# Reading a minibinder's interface with YbaZ

The target was YbaZ from Thiothrix, an O(6)-alkylguanine repair protein, and the binder was an 83-residue helical miniprotein. Every structure and binding outcome here was computed, not measured in a laboratory.

Target sequence: MAKLSKTARIYAVVQQIPVSCVATYGDIAKLAGLPRHARLVGYALHALPANSELPWYRVVNSQGQLSLGKLSPAGAAEQYERLTSEGVTFTSQGRVPLKHYRWQPHPLAWEAFILNL

Starting binder: MSKIERLKKRFFEALKTSEQSDRGIFLSFKRLYEEEFGADFSELDSLSDEEIERILDEQTPNNSGEPEEMHEGLLRFFEKLRQ

In silico complex, binder last:
């Protein structure tokens, strides 16, 4: 049986980020079983089609910045608006305070999830 | 539109079809940079995956793979090589 590709594993992890939570690129990489490959997360998210229902907007950088929206003004506004509509409150500098919003999945539940990919 | 702005636009478009790996992204940027600035960095085609990873680790400190960070880091690298 073929294993999921690295990209498919990344998407599967992103799909699990709860409403009103965020994860960093490094978090997603680690949870996907790809530690030290955080750049692959960015590559995969950029490759998403425009109409994707994946919660790409819940992924932020290690500083809590909304980096995925930098490609266009509409993209920047969309990430901000979607997070705001989920109840995320930003700092005065436009960052997501990771202490408050960072997703921390239960380790045992996560191991079971990733093994069944 | 400046050469740098045109390079950025072309690079962001190329990211949609590039191989989703450090090597694929690096070589896509190199080709576009060579076209925009009339440069020849063909000696870089023989870099190992590990050498490319090292370059990207140094030039993209957030290690995010985001198009803006990749563009700025790769531009810094190639601008330095052209000097």
């Amino acid at each position: 049986m073929a294993k999921l590709s690295k990209t498919a594993r990344i998407y599967a992890v992103v799909q699990q980020i709860p409403v009103s939570c965020v994860a960093t690129y490094g978090d997603i990489a680690k949870l996907a079983g790809l530690p030290r490959h955080a750049r692959l997360v960015g590559y995969a998210l950029h490759a998403l089609p425009a109409n994707s229902e994946l919660p790409w907007y819940r992924v932020v950088n290690s500083q809590g910045q909304l980096s995925l929206g930098k490609l266009s003004p509409a993209g920047a506004a969309e990430q901000y608006e979607r997070l705001t509509s989920e109840g995320v409150t930003f700092t005065s500098q436009g960052r997501v305070p990771l202490k408050h919003y960072r997703w921390q999945p239960h380790p045992l539940a996560w191991e079971a999830f990733i093994l069944n990919l | 539109m400046s050469k740098i702005e045109r390079l950025k636009k072309r690079f962001f478009e190329a990211l949609k079809t590039s191989e989703q790996s450090d090597r694929g992204i690096f070589l896509s940027f190199k080709r576009l940079y060579e076209e925009e600035f009339g440069a020849d960095f063909s000696e870089l085609d023989s870099l190992s995956d590990e050498e490319i990873e090292r370059i990207l680790d140094e030039q993209t400190p957030n290690n995010s793979g985001e198009p803006e960070e990749m563009h700025e880091g790769l531009l810094r690298f190639f601008e330095k090589l052209r000097q």

The binder sat against a target helix bearing R39, Y43 and H46. Its D22 and D57 formed salt bridges with target R39, while Q20, I25 and M70 gathered around target Y43. F12 and L15 met target H46, and a long loop carried E66 to target Y25 and S67.

Each variant was made from the best design so far, called the reference, and compared with it. Mutated positions are always the binder's, and target residues are marked as such.

## 1. Positions 22, 57 and 66

The first variant combined D to E at position 22, D to F at position 57 and E to D at position 66. It was predicted to associate less readily than the reference and was dropped.

In a shifted pose, the longer E22 in helix 2 kept its salt bridge to target R39 but lost the hydrogen bond to target Y43. F57 in helix 4 had no charge to offer that arginine. In the loop, D66 exchanged target Y25 for N61.

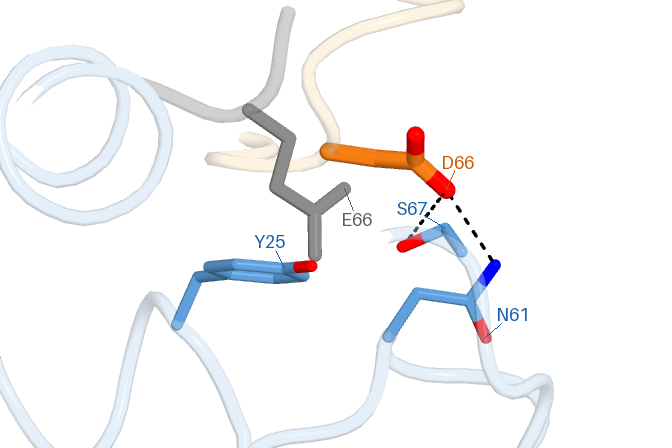
E to D at position 66 near target Y25, N61 and S67, with the old binder laid onto the new pose (old side chain gray, new orange, target blue). Only one of the repeated predictions is pictured each time, with dashes for its possible hydrogen bonds; some don't hold up in repeat predictions, and the text doesn't count them.

## 2. Positions 56, 62 and 63

With L to E at position 56, N to H at position 62 and N to W at position 63, the target was expected to be held more weakly. The reference stayed.

E56 in helix 4 replaced packing against target R39 with a salt bridge. However, bulky W63 lost the loop's hydrogen bonds to that arginine, and neither it nor H62 found a lasting partner. The pose moved, and F12 let go of target H46 and L71.

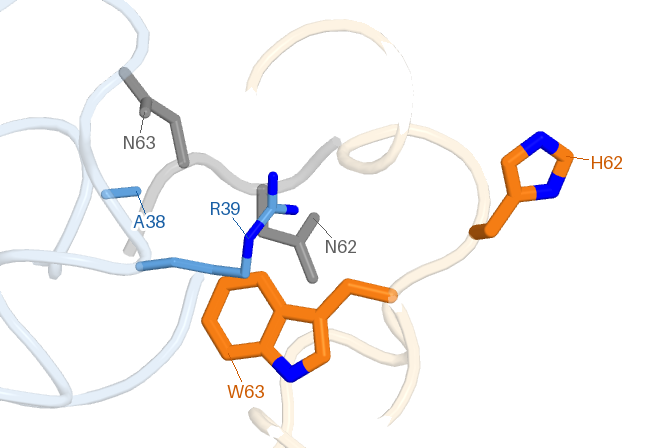
N to W at position 63 and N to H at position 62 near target A38 and R39, with the old binder laid onto the new pose.

## 3. Positions 66 and 70

The variant with E to D at position 66 and M to I at position 70 was a much stronger predicted binder. It became the reference.

D66, one carbon shorter than glutamate, hydrogen-bonded to target N61 and S67 and packed against target Y25. Branched I70 in helix 5 stayed against target R39. Shorter, less flexible side chains may cost less to hold in place. Neither mutation can take sole credit, and D66 had also appeared in the first, discarded variant.

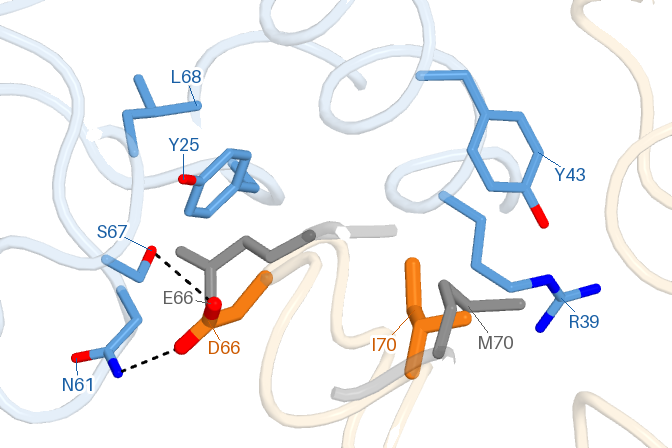
E to D at position 66 and M to I at position 70 among target Y25, R39, Y43, N61 and S67.

## 4. Positions 57, 66 and 67

Once D to Q at position 57, D to L at position 66 and P to Q at position 67 were present, the modelled hold loosened greatly. None was kept.

Neutral Q57 traded the salt bridge to target R39 for a hydrogen bond to target H37. L66 resembled aspartate in shape but could not reproduce its hydrogen bonds. Q67, at the start of helix 5, moved from target Y25 toward H46 and L71, while F12 and L15 lost target H46.

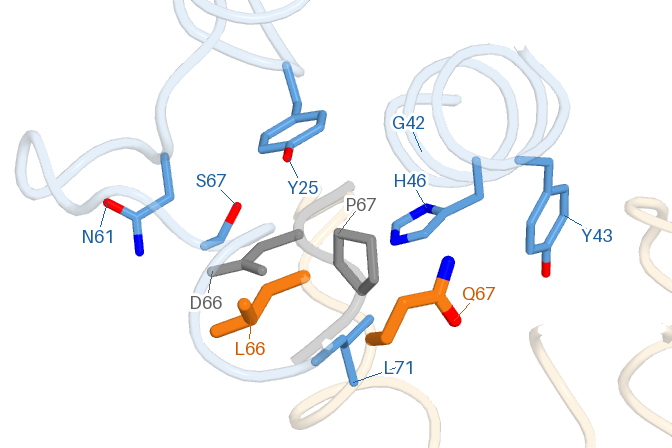
D to L at position 66 and P to Q at position 67 near target Y25, H46, N61, S67 and L71.

## 5. Positions 16, 60 and 65

Next came K to A at position 16, T to Q at position 60 and G to V at position 65. This variant was predicted to associate far less readily and was discarded.

No reliable pose emerged, so contacts could not explain the result. K16 in helix 1 and the loop's T60 and G65 had only grazed the target. One possibility is that the loop needed a backbone shape available to glycine but not valine.

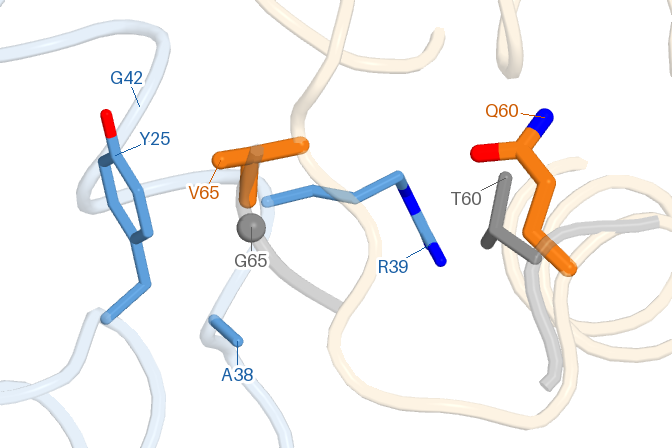
G to V at position 65 and T to Q at position 60 near target Y25, A38, R39 and G42.

## 6. Positions 15, 66 and 67

Adopting L to F at position 15, D to N at position 66 and P to L at position 67 was expected to leave the target far more weakly held. The reference stood.

F15 in helix 1 reached target Y43 as well as H46, but F12 lost that histidine. Uncharged N66 bonded to the backbone of target S67 and gave up target N61 and Y25. L67 also left that tyrosine, suggesting that the aspartate and rigid proline had positioned this segment together.

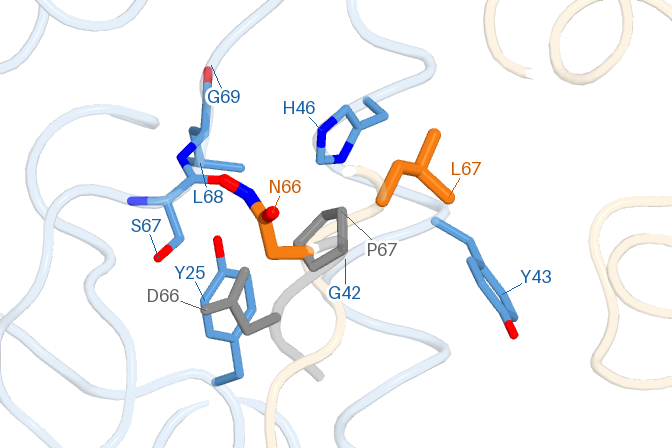
D to N at position 66 and P to L at position 67 near target Y25, H46 and S67.

## 7. Positions 12, 16 and 69

The variant carrying F to W at position 12, K to H at position 16 and E to Q at position 69 was a weaker predicted binder and was set aside.

In helix 1, the larger W12 retained phenylalanine's contacts with target H46 and L71, and H16 added a hydrogen bond to the target H46 backbone. Q69 in helix 5 remained peripheral. These contacts did not account for the decline.

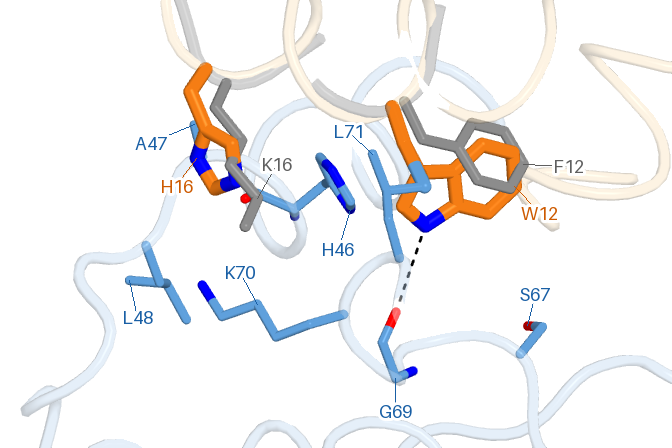
F to W at position 12 and K to H at position 16 near target H46, A47 and L71.

## 8. Positions 22 and 69

With D to E at position 22 and E to D at position 69, the computed hold loosened. Neither mutation was carried forward.

E22 still engaged target R39 and Y43, while the shorter D69 lost a faint contact with target N61. Farther away, F12's backbone hydrogen bond to target H46 disappeared. Even with charge preserved, altered lengths may have disturbed the fit.

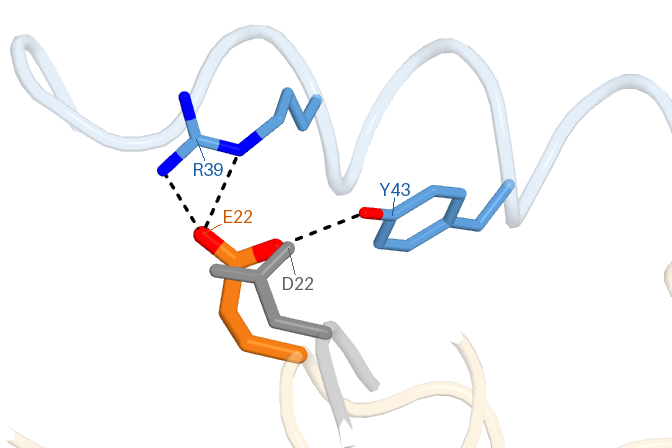
D to E at position 22 beside target R39 and Y43.

## 9. Positions 16, 57 and 64

This variant had K to V at position 16, D to F at position 57 and S to G at position 64. Its predicted association was far poorer, and the reference remained.

V16 and the loop's G64 stayed marginal to the interface, and N63 lost its hydrogen bond to the target P35 backbone. F57 again gave up the salt bridge to target R39 without packing well in return, a plausible part of the cost.

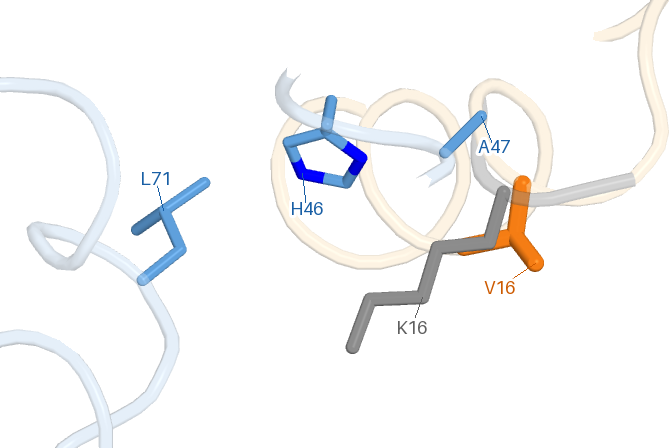
K to V at position 16 near target H46, A47 and L71.

## 10. Positions 57, 64 and 66

After D to E at position 57, S to A at position 64 and D to F at position 66, the target was expected to be held much more weakly. The variant was dropped.

The binder took a different pose. E57 preserved the salt bridge to target R39, and A64 hardly touched the target. F66 lost the hydrogen bonds to target N61 and S67, suggesting that a large nonpolar ring suited this polar spot poorly.

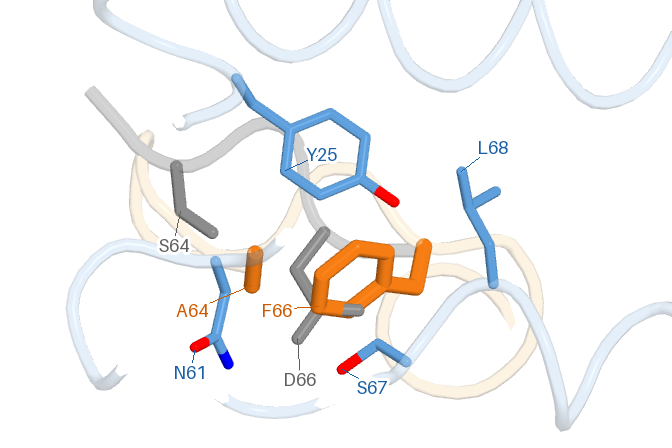
D to F at position 66 and S to A at position 64 near target Y25, N61, S67 and L68.

## 11. Positions 12, 63 and 68

The variant with F to S at position 12, N to G at position 63 and E to G at position 68 was a stronger predicted binder. It became the reference.

S12 kept the backbone hydrogen bond to target H46 and added one through its hydroxyl. The binder's F11 and H71 now packed against target L71, which F12 had covered. G63 gave up the bond to target P35, and G68 in helix 5 lost a salt bridge to target K70. Smaller side chains may have let the surfaces settle together.

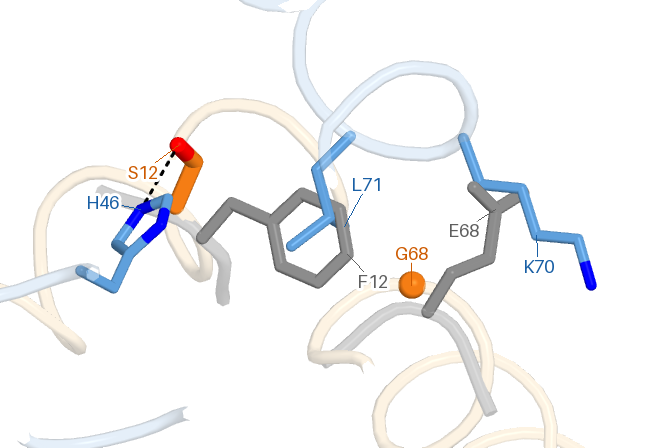
F to S at position 12 and E to G at position 68 near target H46, K70 and L71.

## 12. Positions 11 and 70

Given F to I at position 11 and I to D at position 70, the modelled hold loosened sharply. Both were rejected.

I11 in helix 1 no longer reached target L71. In the current reference, I70 lay against both target R39 and Y43, but D70 kept only the arginine and formed no salt bridge. D66 also lost packing. The loss of nonpolar cover in both places was a likely cause.

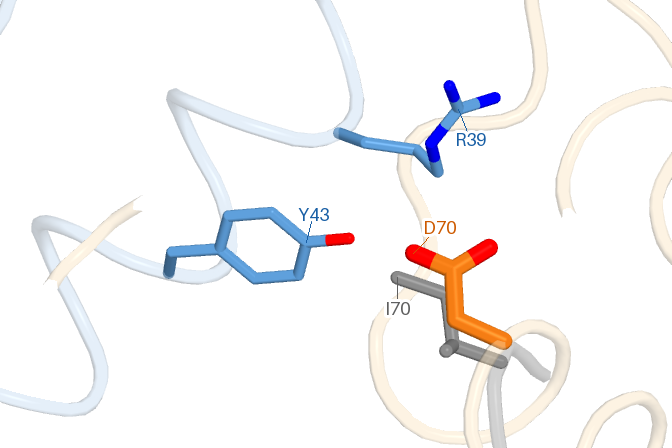
I to D at position 70 beside target R39 and Y43.

## 13. Positions 22 and 67

Combining D to M at position 22 with P to S at position 67 gave a variant predicted to associate far less readily. It was not retained.

Its pose was too uncertain to read. Methionine could not supply D22's polar bonds to target R39 and Y43, and serine lacked the proline ring that had rested on target Y25 and G42. Either loss could have mattered.

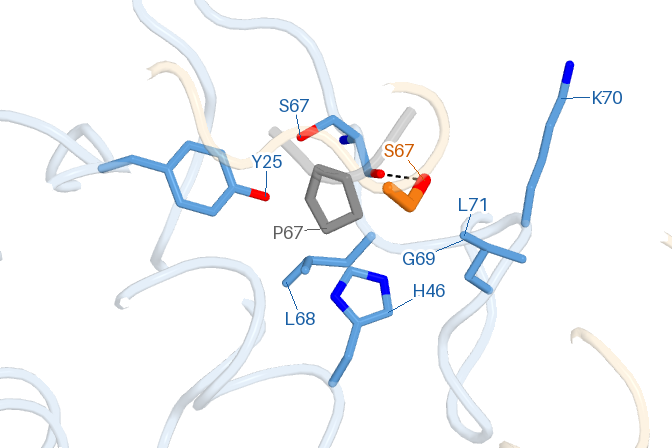
P to S at position 67 near target Y25, H46, S67 and L71.

## 14. Positions 12, 53 and 64

With S to K at position 12, E to R at position 53 and S to V at position 64, the target was expected to be held about equally tightly. The reference was unchanged.

K12 left target H46 for L71 and S72. R53 in helix 4 bonded to the target R36 backbone but brought positive charge near target R36 and R39. V64 stayed marginal. Gains and losses may have cancelled.

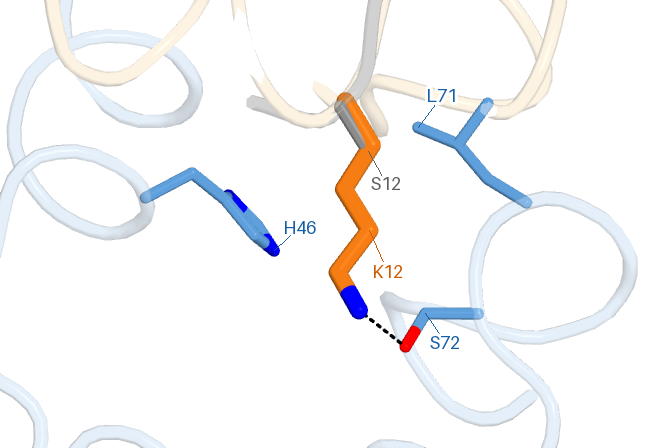
S to K at position 12 near target H46, L71 and S72.

## 15. Positions 20, 66 and 68

The variant with Q to L at position 20, D to A at position 66 and G to E at position 68 was a weaker predicted binder and was discarded.

L20, in the loop before helix 2, packed against target A47 as well as Y43, while E68 remained peripheral. A66 kept target Y25 but lost N61 and S67. E69 picked up a hydrogen bond to target N61, apparently without making up the difference.

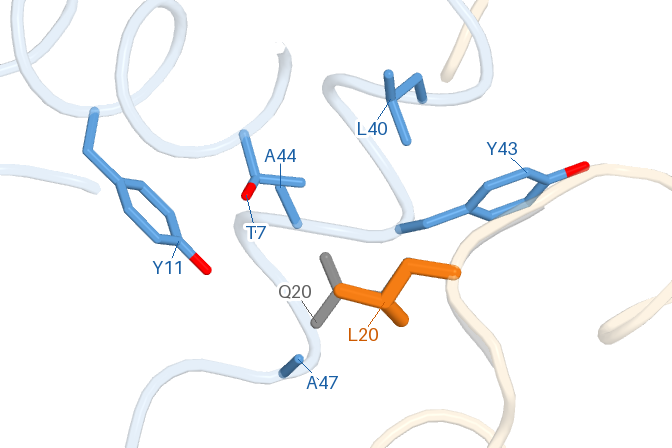
Q to L at position 20 near target T7, Y43 and A47.

## 16. Positions 11, 15 and 69

When F to Y at position 11, L to F at position 15 and E to R at position 69 were introduced, the predicted hold loosened. The reference stayed.

Y11 maintained packing against target L71, F15 again spanned target Y43 and H46, and R69 hydrogen-bonded to target Q63 and Q65. The added contacts left the outcome unexplained.

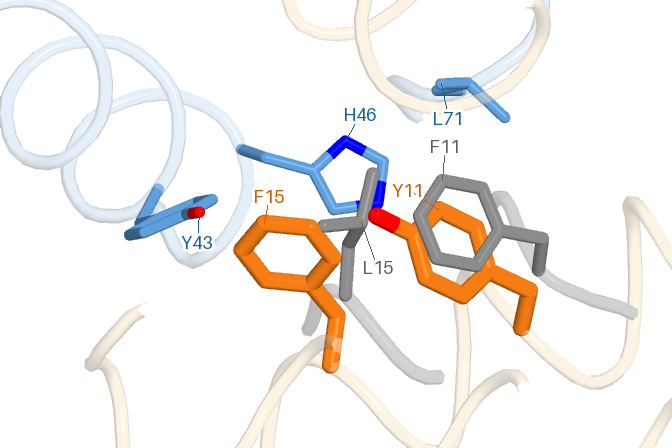
L to F at position 15 and F to Y at position 11 near target Y43, H46 and L71.

## 17. Positions 25, 62 and 71

This variant carried I to V at position 25, N to E at position 62 and H to F at position 71. It was predicted to associate more readily and became the reference.

V25 in helix 2 still packed against target Y43, and the loop's E62 had no steady partner. F71 in helix 5 met target L71, as histidine had. A more hydrophobic ring may suit that leucine, but the unchanged contacts could not single out a cause.

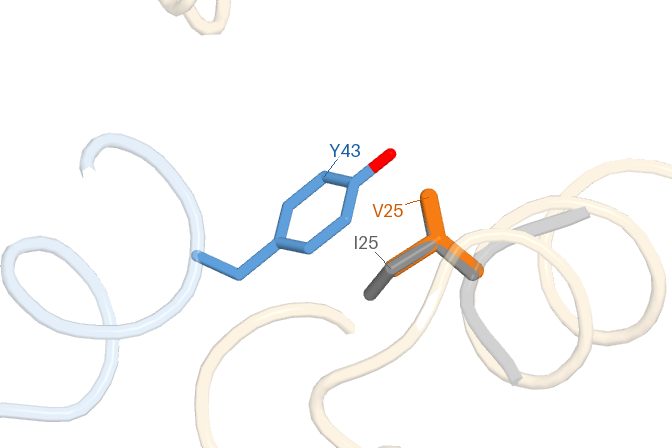
I to V at position 25 beside target Y43.

## What this target wants from a binder

The best design accumulated the mutations of variants 3, 11 and 17. It was predicted to bind far better than the start, with a confidently modelled interface.

Final binder: MSKIERLKKRFSEALKTSEQSDRGVFLSFKRLYEEEFGADFSELDSLSDEEIERILDEQTPEGSGDPGEIFEGLLRFFEKLRQ

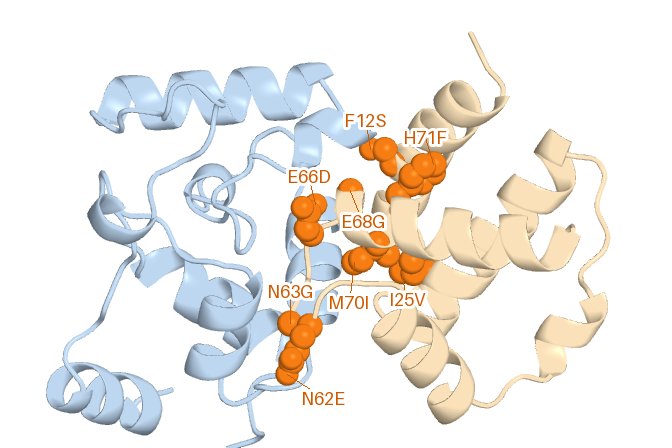
The whole final complex, with the target pale blue, the binder pale orange and side chains that differ from the start as orange spheres.

The predictions favored aspartates at binder positions 22 and 57 to meet target R39, with D22 also bonding to target Y43. They favored moderate-sized nonpolar side chains nearby: L56 against the arginine, V25 against the tyrosine and I70 against both. Binder Q20 linked target Y43 and T7.

Target H46 was served by a small polar S12 beside L15, although a variant with K12 fared similarly. Target L71 was covered by phenylalanines at binder positions 11 and 71. Target Y25, N61 and S67 suited a short acidic D66, followed by P67 against the tyrosine.

Because mutations always came in groups, these preferences are inferences. The predictions argued against removing the acids at positions 22, 57 or 66, replacing P67, putting a charge at position 70, or enlarging side chains merely to add contacts.